The target was a putative pterin-4-alpha-carbinolamine dehydratase from Planctomycetota.

Target sequence: MTPEAPEELHVKNCISCSGEVPPLKGTDLDRLHIQIPKWSIEDEHHLSRKWSFKNFIEALDFVNQVAVIAEAEGHHPDISFSWGWVEIRIFTHKIDGLTESDFILAAKIQRVTEGDGECR

Starting nanobody, numbered sequentially along the chain: QVQLQESGGGSVQAGGSLRLSCVASGSIFSPNVMDWYRQAPGKQRELVAGINLLGLARYGDFVKGRFTISRDNAKNTVYLQMDSLKPEDTAVYYCAALVILPDGELKDYWGHGTQVTVSS

In silico complex, binder last:
């Protein structure tokens, strides 16, 4: 009987960083990346992903949905958007790098567009 | 509160067509997923079709290319075009929506259903 997989990122909560934690690197990044494969890891420093939408209003609607998630998690991305696209970059500014909280936020954000479309 | 209202049901001869519509009201955001389910008397409810925020559609196995789901995010409306209808398609069709709330939680909403009757 195989052991169960580690807890999924999207069900975790971002942890408030009251003390310093070292940036994630190497295999720790690879392990977490498996759960958010559509996101890019840039220079072991930030996560990024770009979405396409039909027009400006749909892009803005997505941005506002991301905002409510970020506020609920207490962890905030950099967001750029224009007519027909949104780009999101996530890292932990305090340490100028990546923490597990960045991956948790990314996993929660991706559910906005990829939904839990399982049978209900 | 979010409310879903179905329309477009009715009676049709086998081989005919119907177009269902569902309007979501009371939501600040475009629904993340909008789905059609159906339930015939004495049967379990089953997914007919669903469409996510990106416009990616999925269908129940029994559909076999006969139905097409689409959405108009500006109107918070999902459509189900049903062609080549069979008596087996007779059921109450329900609209369902998955909506992100201002606190960051996803919640399901259900319409009251619309009857589709296909006679041989």
């Amino acid at each position: 009987m195989t052991p169960e997989a580690p807890e999924e990122l999207h069900v975790k909560n971002c942890i408030s960083c009251s003390g310093e934690v070292p940036p994630l690197k190497g295999t720790d990044l690879d392990r977490l990346h498996i759960q958010i494969p559509k996101w890019s890891i840039e220079d072991e420093h930030h996560l990024s992903r770009k979405w396409s939408f039909k027009n400006f209003i749909e892009a803005l609607d997505f941005v506002n949905q991301v905002a409510v998630i970020a506020e609920a998690e207490g962890h905030h991305p950099d967001i750029s958007f224009s007519w027909g696209w949104v780009e999101i970059r996530i890292f932990t500014h305090k340490i100028d790098g990546l923490t597990e909280s960045d991956f948790i936020l990314a996993a929660k954000i991706q559910r906005v567009t990829e939904g839990d479309g399982e049978c209900r | 509160q979010v409310q879903l209202q179905e329309s477009g049901g009715g009676s049709v001869q086998a081989g005919g067509s119907l177009r269902l519509s569902c309007v979501a009201s009371g939501s600040i955001f475009s629904p993340n997923v909008m789905d059609w389910y159906r339930q015939a008397p004495g049967k379990q409810r089953e997914l007919v079709a669903g469409i996510n925020l990106l416009g990616l559609a999925r269908y129940g196995d029994f559909v076999k290319g006969r139905f097409t789901i689409s959405r108009d995010n500006a109107k918070n409306t999902v459509y189900l075009q049903m062609d080549s209808l069979k008596p087996e398609d007779t059921a109450v069709y329900y609209c369902a929506a998955l909506v992100i709330l201002p606190d960051g939680e996803l919640k399901d909403y259900w319409g009251h259903g619309t009857q589709v009757t296909v006679s041989s």

All structures and binding outcomes described here came from computation, and none was measured.

In round 1, S30T and L53R, applied to the starting design, were predicted to strongly disfavor binding. In CDR1, S30 had hydrogen-bonded to the target's D61, with backbone bonds to D61 and Q65, while L53 in CDR2 had rested against the target's T113. The variant could not be placed reliably, so neither the added branching nor the new charge could be singled out. The starting design remained the baseline.

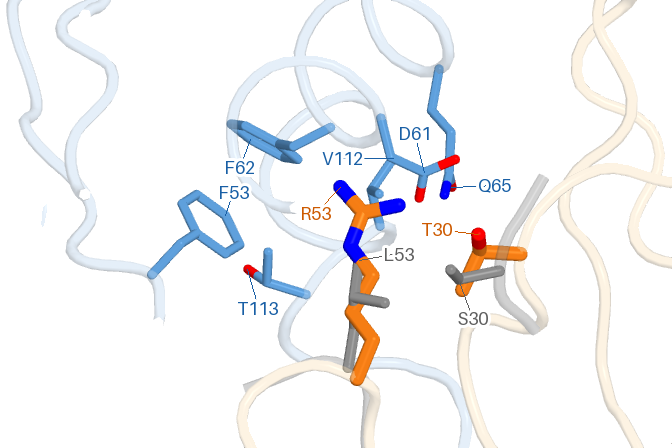
S30T and L53R laid onto the earlier pose near target D61, Q65 and T113, with old side chains in gray, new ones in orange and target residues in blue. Dashes in these pictures mark polar contacts in a single prediction; the discussion ignores those that don't recur across predictions.

In round 2, the complex with the F29Y and R58T variant was modelled as much less tight than the baseline. F29 in CDR1 had lain against the target's helical N64, Q65 and V68, whereas R58 in CDR2 had only grazed target G117 and E118. The more extensive contact made position 29 the likelier cause, but no dependable structure emerged to check this. Both substitutions were dropped.

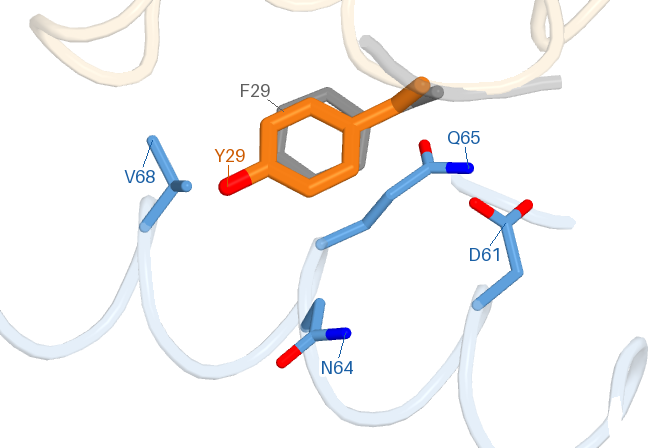
F29Y beside the target's D61, N64, Q65 and V68.

Once S30F and V33I were made in round 3, the predicted interaction was strengthened. F30 gave up the serine's side-chain hydrogen bond, but kept the backbone bonds to target D61 and Q65 and spread its ring over I57, E58 and D61. Its CDR1 neighbor I33 brushed target E114 and G115, little more than valine had done. The framework's N73 stopped packing against target E58. The added nonpolar coverage at position 30 plausibly explained the gain, although the substitutions were not separated. This variant became the baseline.

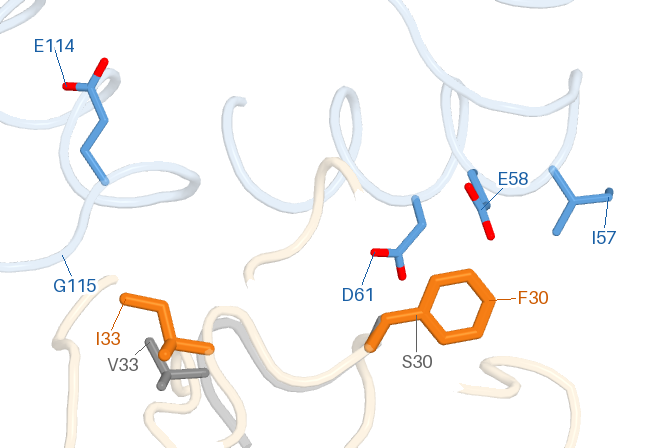
S30F and V33I with the target's I57, E58, D61, E114 and G115.

In round 4, the N32V and I33G form was predicted to perform far worse against the target than the baseline. N32 in CDR1 had hydrogen-bonded to target Q65 and the backbone of V112, and also leaned on V112. Valine's side chain could make neither bond, and glycine may have loosened the loop. The variant lacked a credible binding geometry and was discarded.

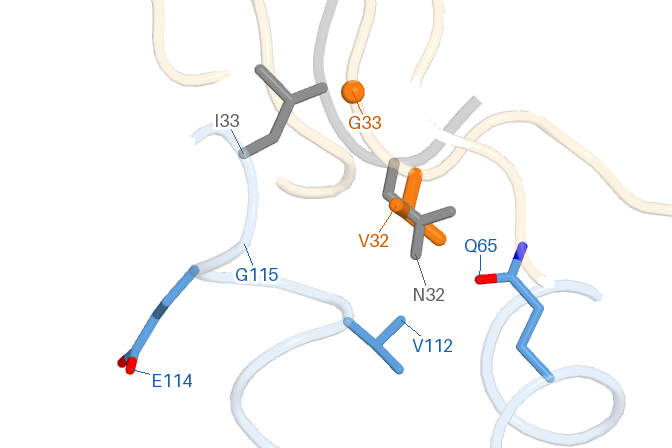
N32V and I33G near the target's Q65, V112, E114 and G115.

Engineered into the baseline in round 5, F29Y and L54K greatly loosened computed binding. L54 in CDR2 had nestled against target W51, F53 and T113, a largely aromatic patch where a charged lysine might be poorly solvated. However, F29Y had also been part of the loss in round 2, and with the complex unresolved, the lysine's own effect stayed unknown. Neither was kept.

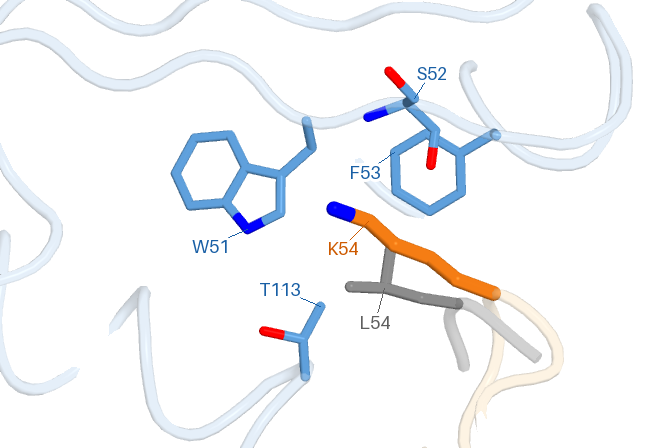
L54K overlaid on the earlier pose by the target's W51, S52, F53 and T113.

In round 6, F30S and P102L made the nanobody bind about the same as the baseline in the prediction. Serine lost the ring's contacts with target I57, E58 and D61 and retained only the backbone bond to Q65, while the binder's N73 settled back against target E58. Leucine at CDR3 position 102 skimmed target V68, as proline had. N73 may have compensated in part, but the contacts did not fully explain the tie. The baseline kept F30 and P102.

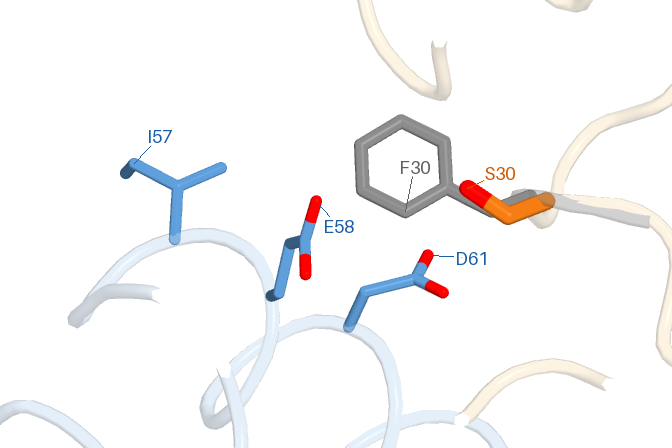
F30S next to the target's I57, E58 and D61.

Applied alone to the baseline in round 7, N32V was predicted to disfavor binding severely, and left no trustworthy model of the complex. This substitution was therefore enough to produce a loss like that of round 4. Valine is close to asparagine in size, which suggested that the amide's hydrogen bonds to target Q65 and V112 mattered more than filling the space. N32 was retained.

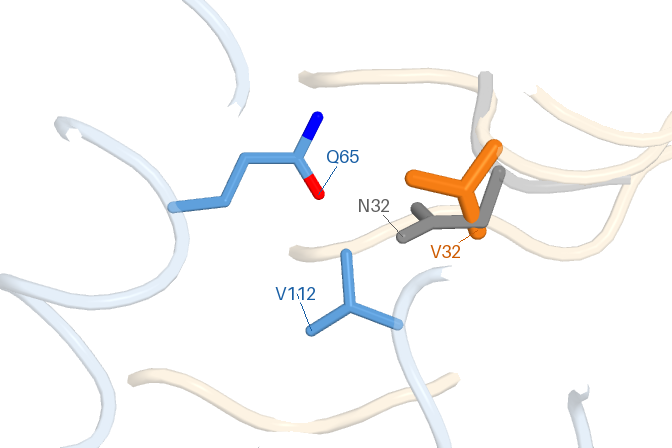
N32V superimposed on the earlier pose near the target's Q65 and V112.

In round 8, the complex with the L98Y and D108E variant was computed to be far weaker than the baseline. In CDR3, L98 had made only glancing contact with target G115 and R120, while D108 had lain against R120 and formed a salt bridge with it. Glutamate preserved the charge but lengthened the side chain, and tyrosine added bulk nearby. Either could have disturbed the arginine's seat, though the modelling was too uncertain to tell. Both were rejected.

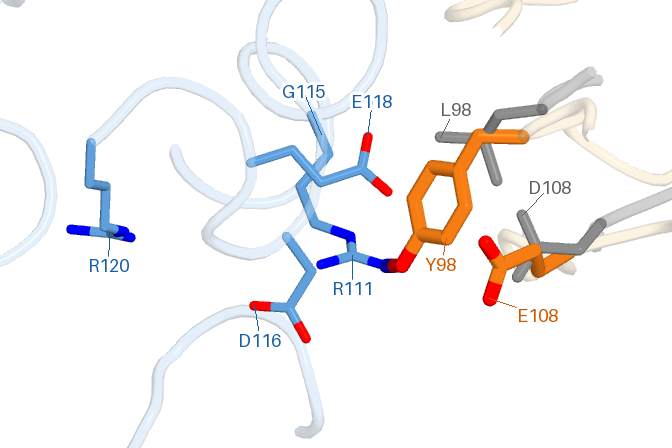
L98Y and D108E among the target's R111, G115, D116, E118 and R120.

Once N32K and D108T were made in round 9, the modelled interaction was badly undermined. Lysine replaced the compact amide that had linked target Q65 and V112 with a long, charged chain, and threonine removed the charge that had paired with target R120. No convincing arrangement was found, and either change might have sufficed. The baseline stood.

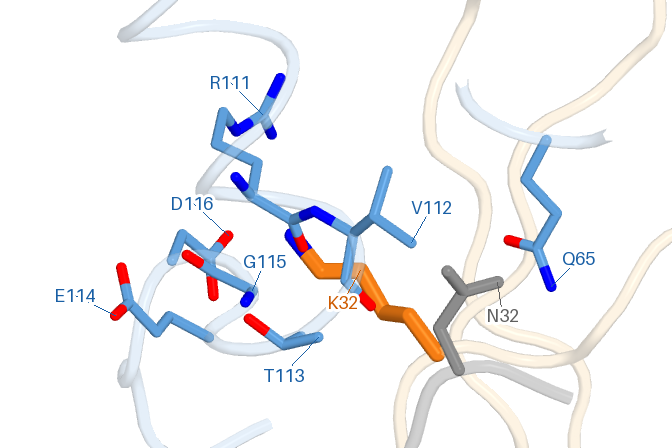
N32K placed on the earlier pose near the target's Q65, R111 and V112.

In round 10, the F29S and F30T form was expected to perform much worse than the baseline. The two rings had together covered the target's helix from I57 to V68, and small polar side chains could not span that surface. Since serine at position 30 had been tolerated in round 6, the loss of F29 was the stronger suspect, though the variant gave no reliable structure. It was set aside.

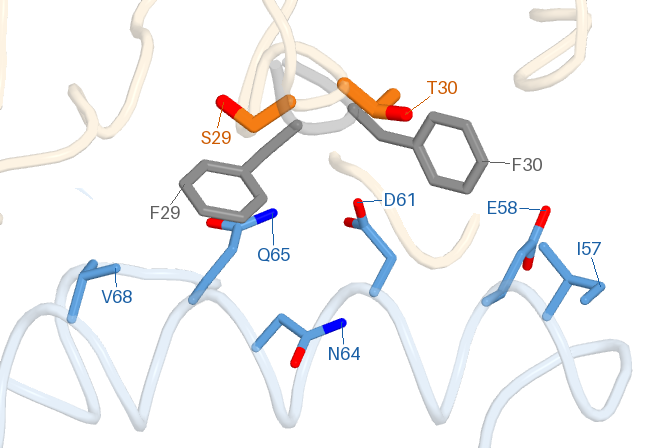
F29S and F30T laid onto the earlier pose along the target's I57, E58, D61, N64, Q65 and V68.

Introduced into the baseline in round 11, N52H sharply loosened predicted binding. N52 in CDR2 had hydrogen-bonded to the backbone of target T113. Histidine can also form hydrogen bonds, but its larger ring presents them at different distances and angles, which probably did not suit a main-chain partner with little freedom to adjust. The variant could not be positioned with confidence, and N52 stayed.

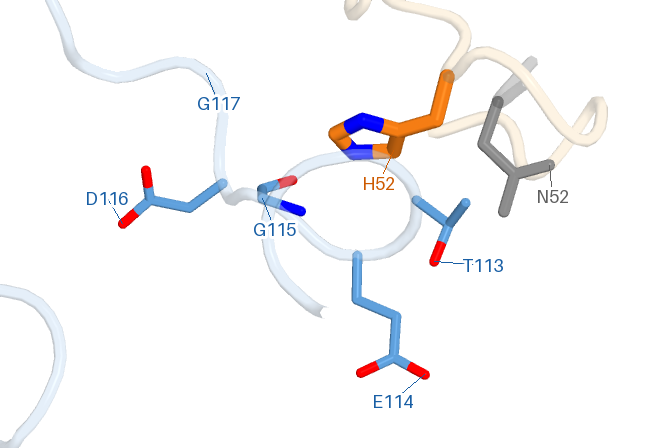
N52H beside the target's T113, E114 and G115.

In round 12, F29L and N32L made the nanobody a far poorer predicted binder. Leucine kept position 29 nonpolar but lacked the flat ring that had met target N64, Q65 and V68. At position 32 it removed the hydrogen-bonding group, as valine had, which could alone have explained the result. With no settled complex, leucine at 29 could not be judged separately. Neither was carried forward.

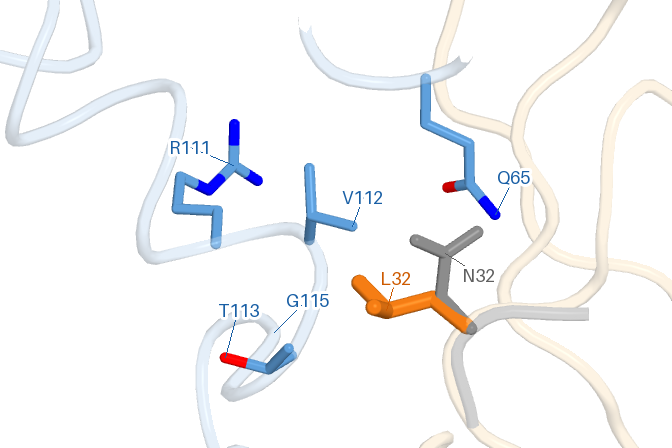
N32L overlaid on the earlier pose near the target's Q65, V112 and T113.

Applied to the baseline in round 13, I100E and D108E heavily disfavored binding in the model. I100 in CDR3 had sat against target Q65, V68 and I69, a mostly nonpolar site where burying a carboxylate would likely be costly. D108E again altered the partner of target R120, as in round 8. The binding mode was undetermined and the causes inseparable, and the baseline was unchanged.

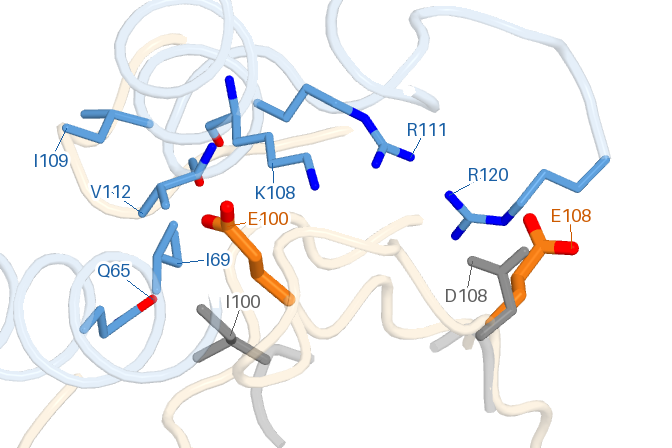
I100E and D108E superimposed on the earlier pose with the target's Q65, I69, R111 and R120.

In round 14, the complex with the N52R and L53Y variant was predicted to be much looser than the baseline. The binder's N52 had bonded to the backbone of target T113, and its L53, in the baseline model, had touched target F53. Both replacements were bulkier, and no dependable placement resulted. The loss agreed with round 11 in suggesting a need for a small amide at 52, though tyrosine may have contributed. Both were dropped.

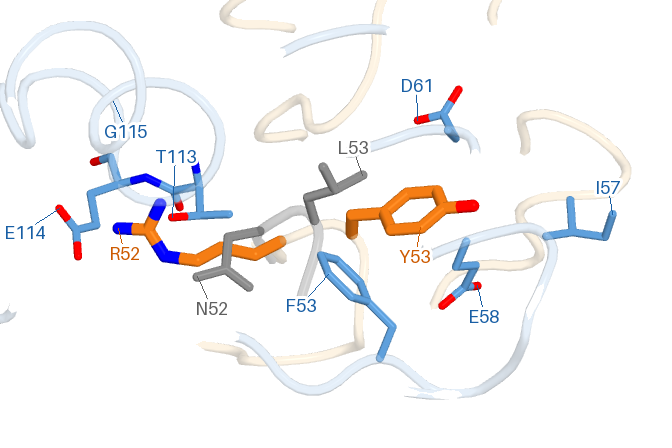
N52R and L53Y set onto the earlier pose near the target's F53, T113 and E114.

Once F29Y was made by itself in round 15, the computed interaction was greatly undermined, and the complex was again poorly defined. A single added hydroxyl was thus enough to account for the losses in rounds 2 and 5, leaving R58T and L54K unjudged. The site at target N64, Q65 and V68 apparently fitted phenylalanine closely, perhaps with no room or partner for a polar tip. F29 remained.

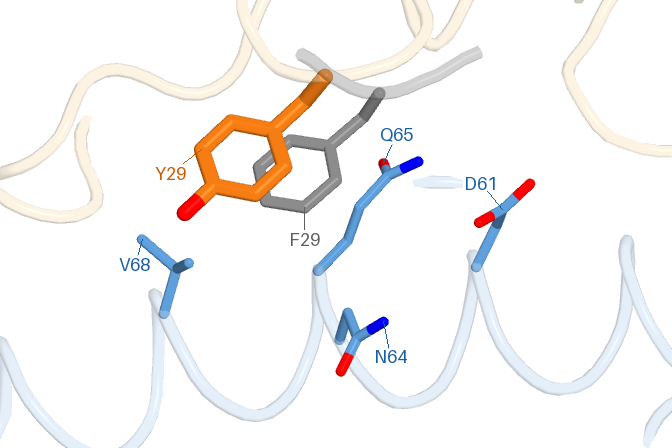
F29Y against the target's D61, N64, Q65 and V68.

In round 16, the I100L form was predicted to perform better against the target than the baseline. Leucine met the same target residues as isoleucine, Q65, V68 and I69, so the contacts alone did not explain the gain. Moving the branch point farther from the backbone may have improved the fit while keeping the site nonpolar. I100L entered the baseline.

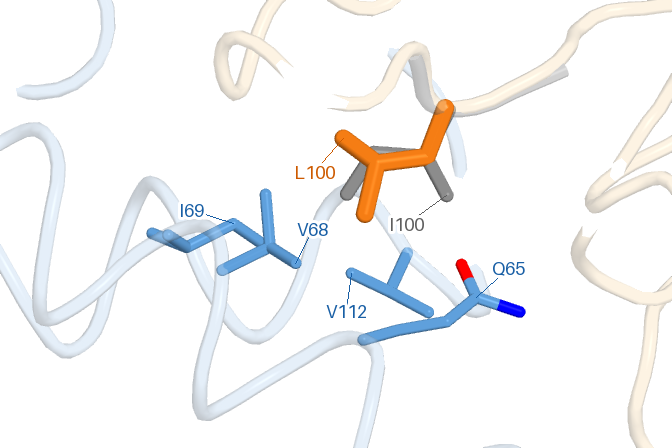
I100L with the target's Q65, V68, I69 and V112.

Engineered into this baseline in round 17, F30A loosened predicted binding. Alanine kept no lasting contact with the target, losing both the ring's coverage of I57, E58 and D61 and the backbone bonds to D61 and Q65. The binder's L53 also came away from target T113, and its N73 lost the hydrogen bond to target E58. This isolated change suggested that the ring helped seat neighboring parts of the interface. F30 was kept.

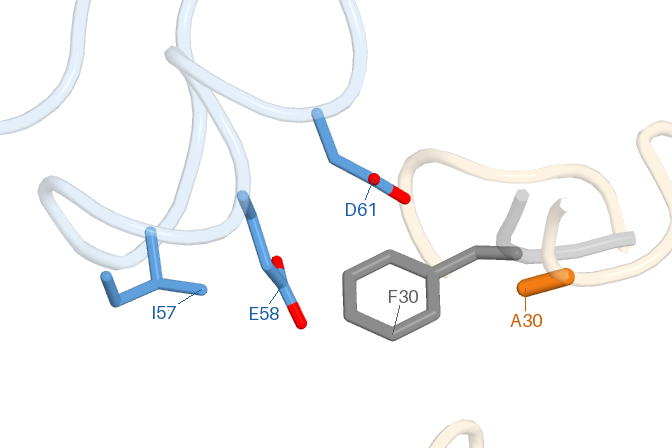
F30A facing the target's I57, E58 and D61.

In round 18, F30S and R58K made the nanobody bind worse in the model. Serine only brushed target D61 and Q65, and the binder's L53 again lost target T113. Neither arginine nor lysine at 58 contacted the target consistently, so the missing ring was the likelier cause. The tie in round 6 had involved a different baseline and accompanying substitution, suggesting that the cost of serine depended on context. The baseline stayed as it was.

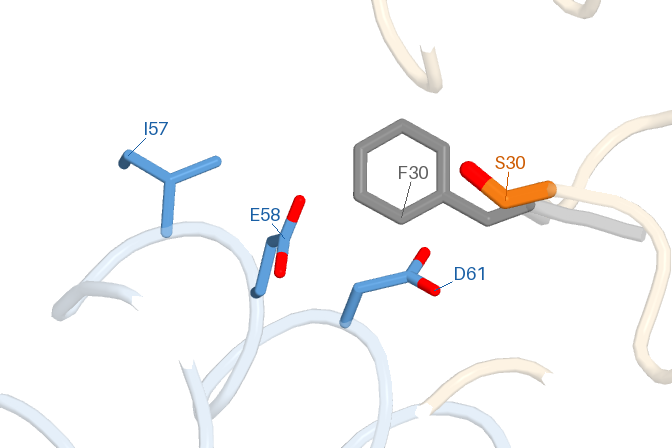
F30S near the target's I57, E58 and D61.

Applied to the baseline in round 19, L101R and G104A were predicted to favor binding. In CDR3, arginine at 101 grazed target V68 just as leucine had. G104 had only skimmed target V68 and A72, whereas A104 packed against V68. The new methyl group offered a plausible explanation and might also have stiffened the loop, but neither substitution was tested alone. Both were carried forward.

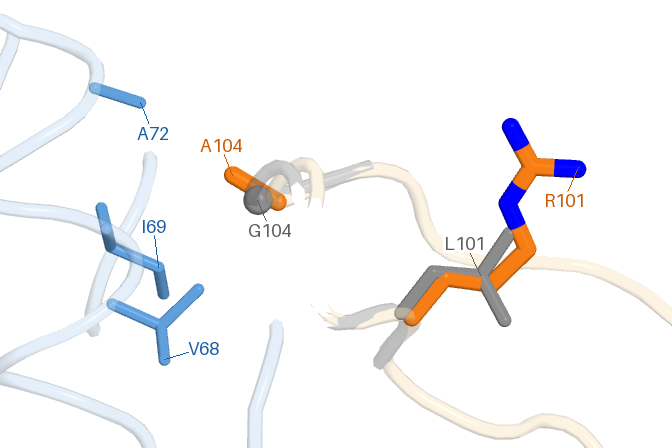
L101R and G104A by the target's V68, I69 and A72.

The best design overall combined S30F, V33I, I100L, L101R and G104A. It was predicted to bind far better than the starting nanobody, with a confidently modelled interface.

Its sequence was: QVQLQESGGGSVQAGGSLRLSCVASGSIFFPNIMDWYRQAPGKQRELVAGINLLGLARYGDFVKGRFTISRDNAKNTVYLQMDSLKPEDTAVYYCAALVLRPDAELKDYWGHGTQVTVSS

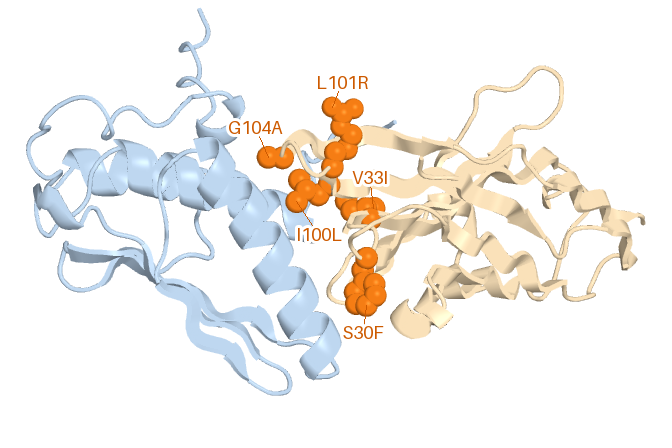
The whole final complex, with the target in pale blue, the binder in pale orange and side chains that differ from the start as orange spheres.

The predictions favored nonpolar coverage of the target's helical face from I57 to I69: phenylalanine at binder positions 29 and 30, leucine at 100 and, less certainly, alanine at 104. They also favored keeping the small amides N32, which linked target Q65 to the backbone of V112, and N52, which bonded to the backbone of target T113.

In the best model, target R120 was held by salt bridges from the binder's D35 and D108, with Y37 and W110 alongside. The binder's L53 met target T113, L54 met W51, F53 and T113, L106 met R111, and N73 hydrogen-bonded to E58. None of these binder positions was varied alone, so the case for keeping them rested mainly on their contacts.

The clearest substitutions to avoid were F29Y, N32V and N52H, each sufficient for a large predicted loss, followed by F30A. New charges at 53, 54 or 100 and replacements of D108 appeared only in pairs that fared badly, and merited caution. Overall, the predictions favored refining nonpolar fit along the helix while leaving F29 and the short polar anchors intact.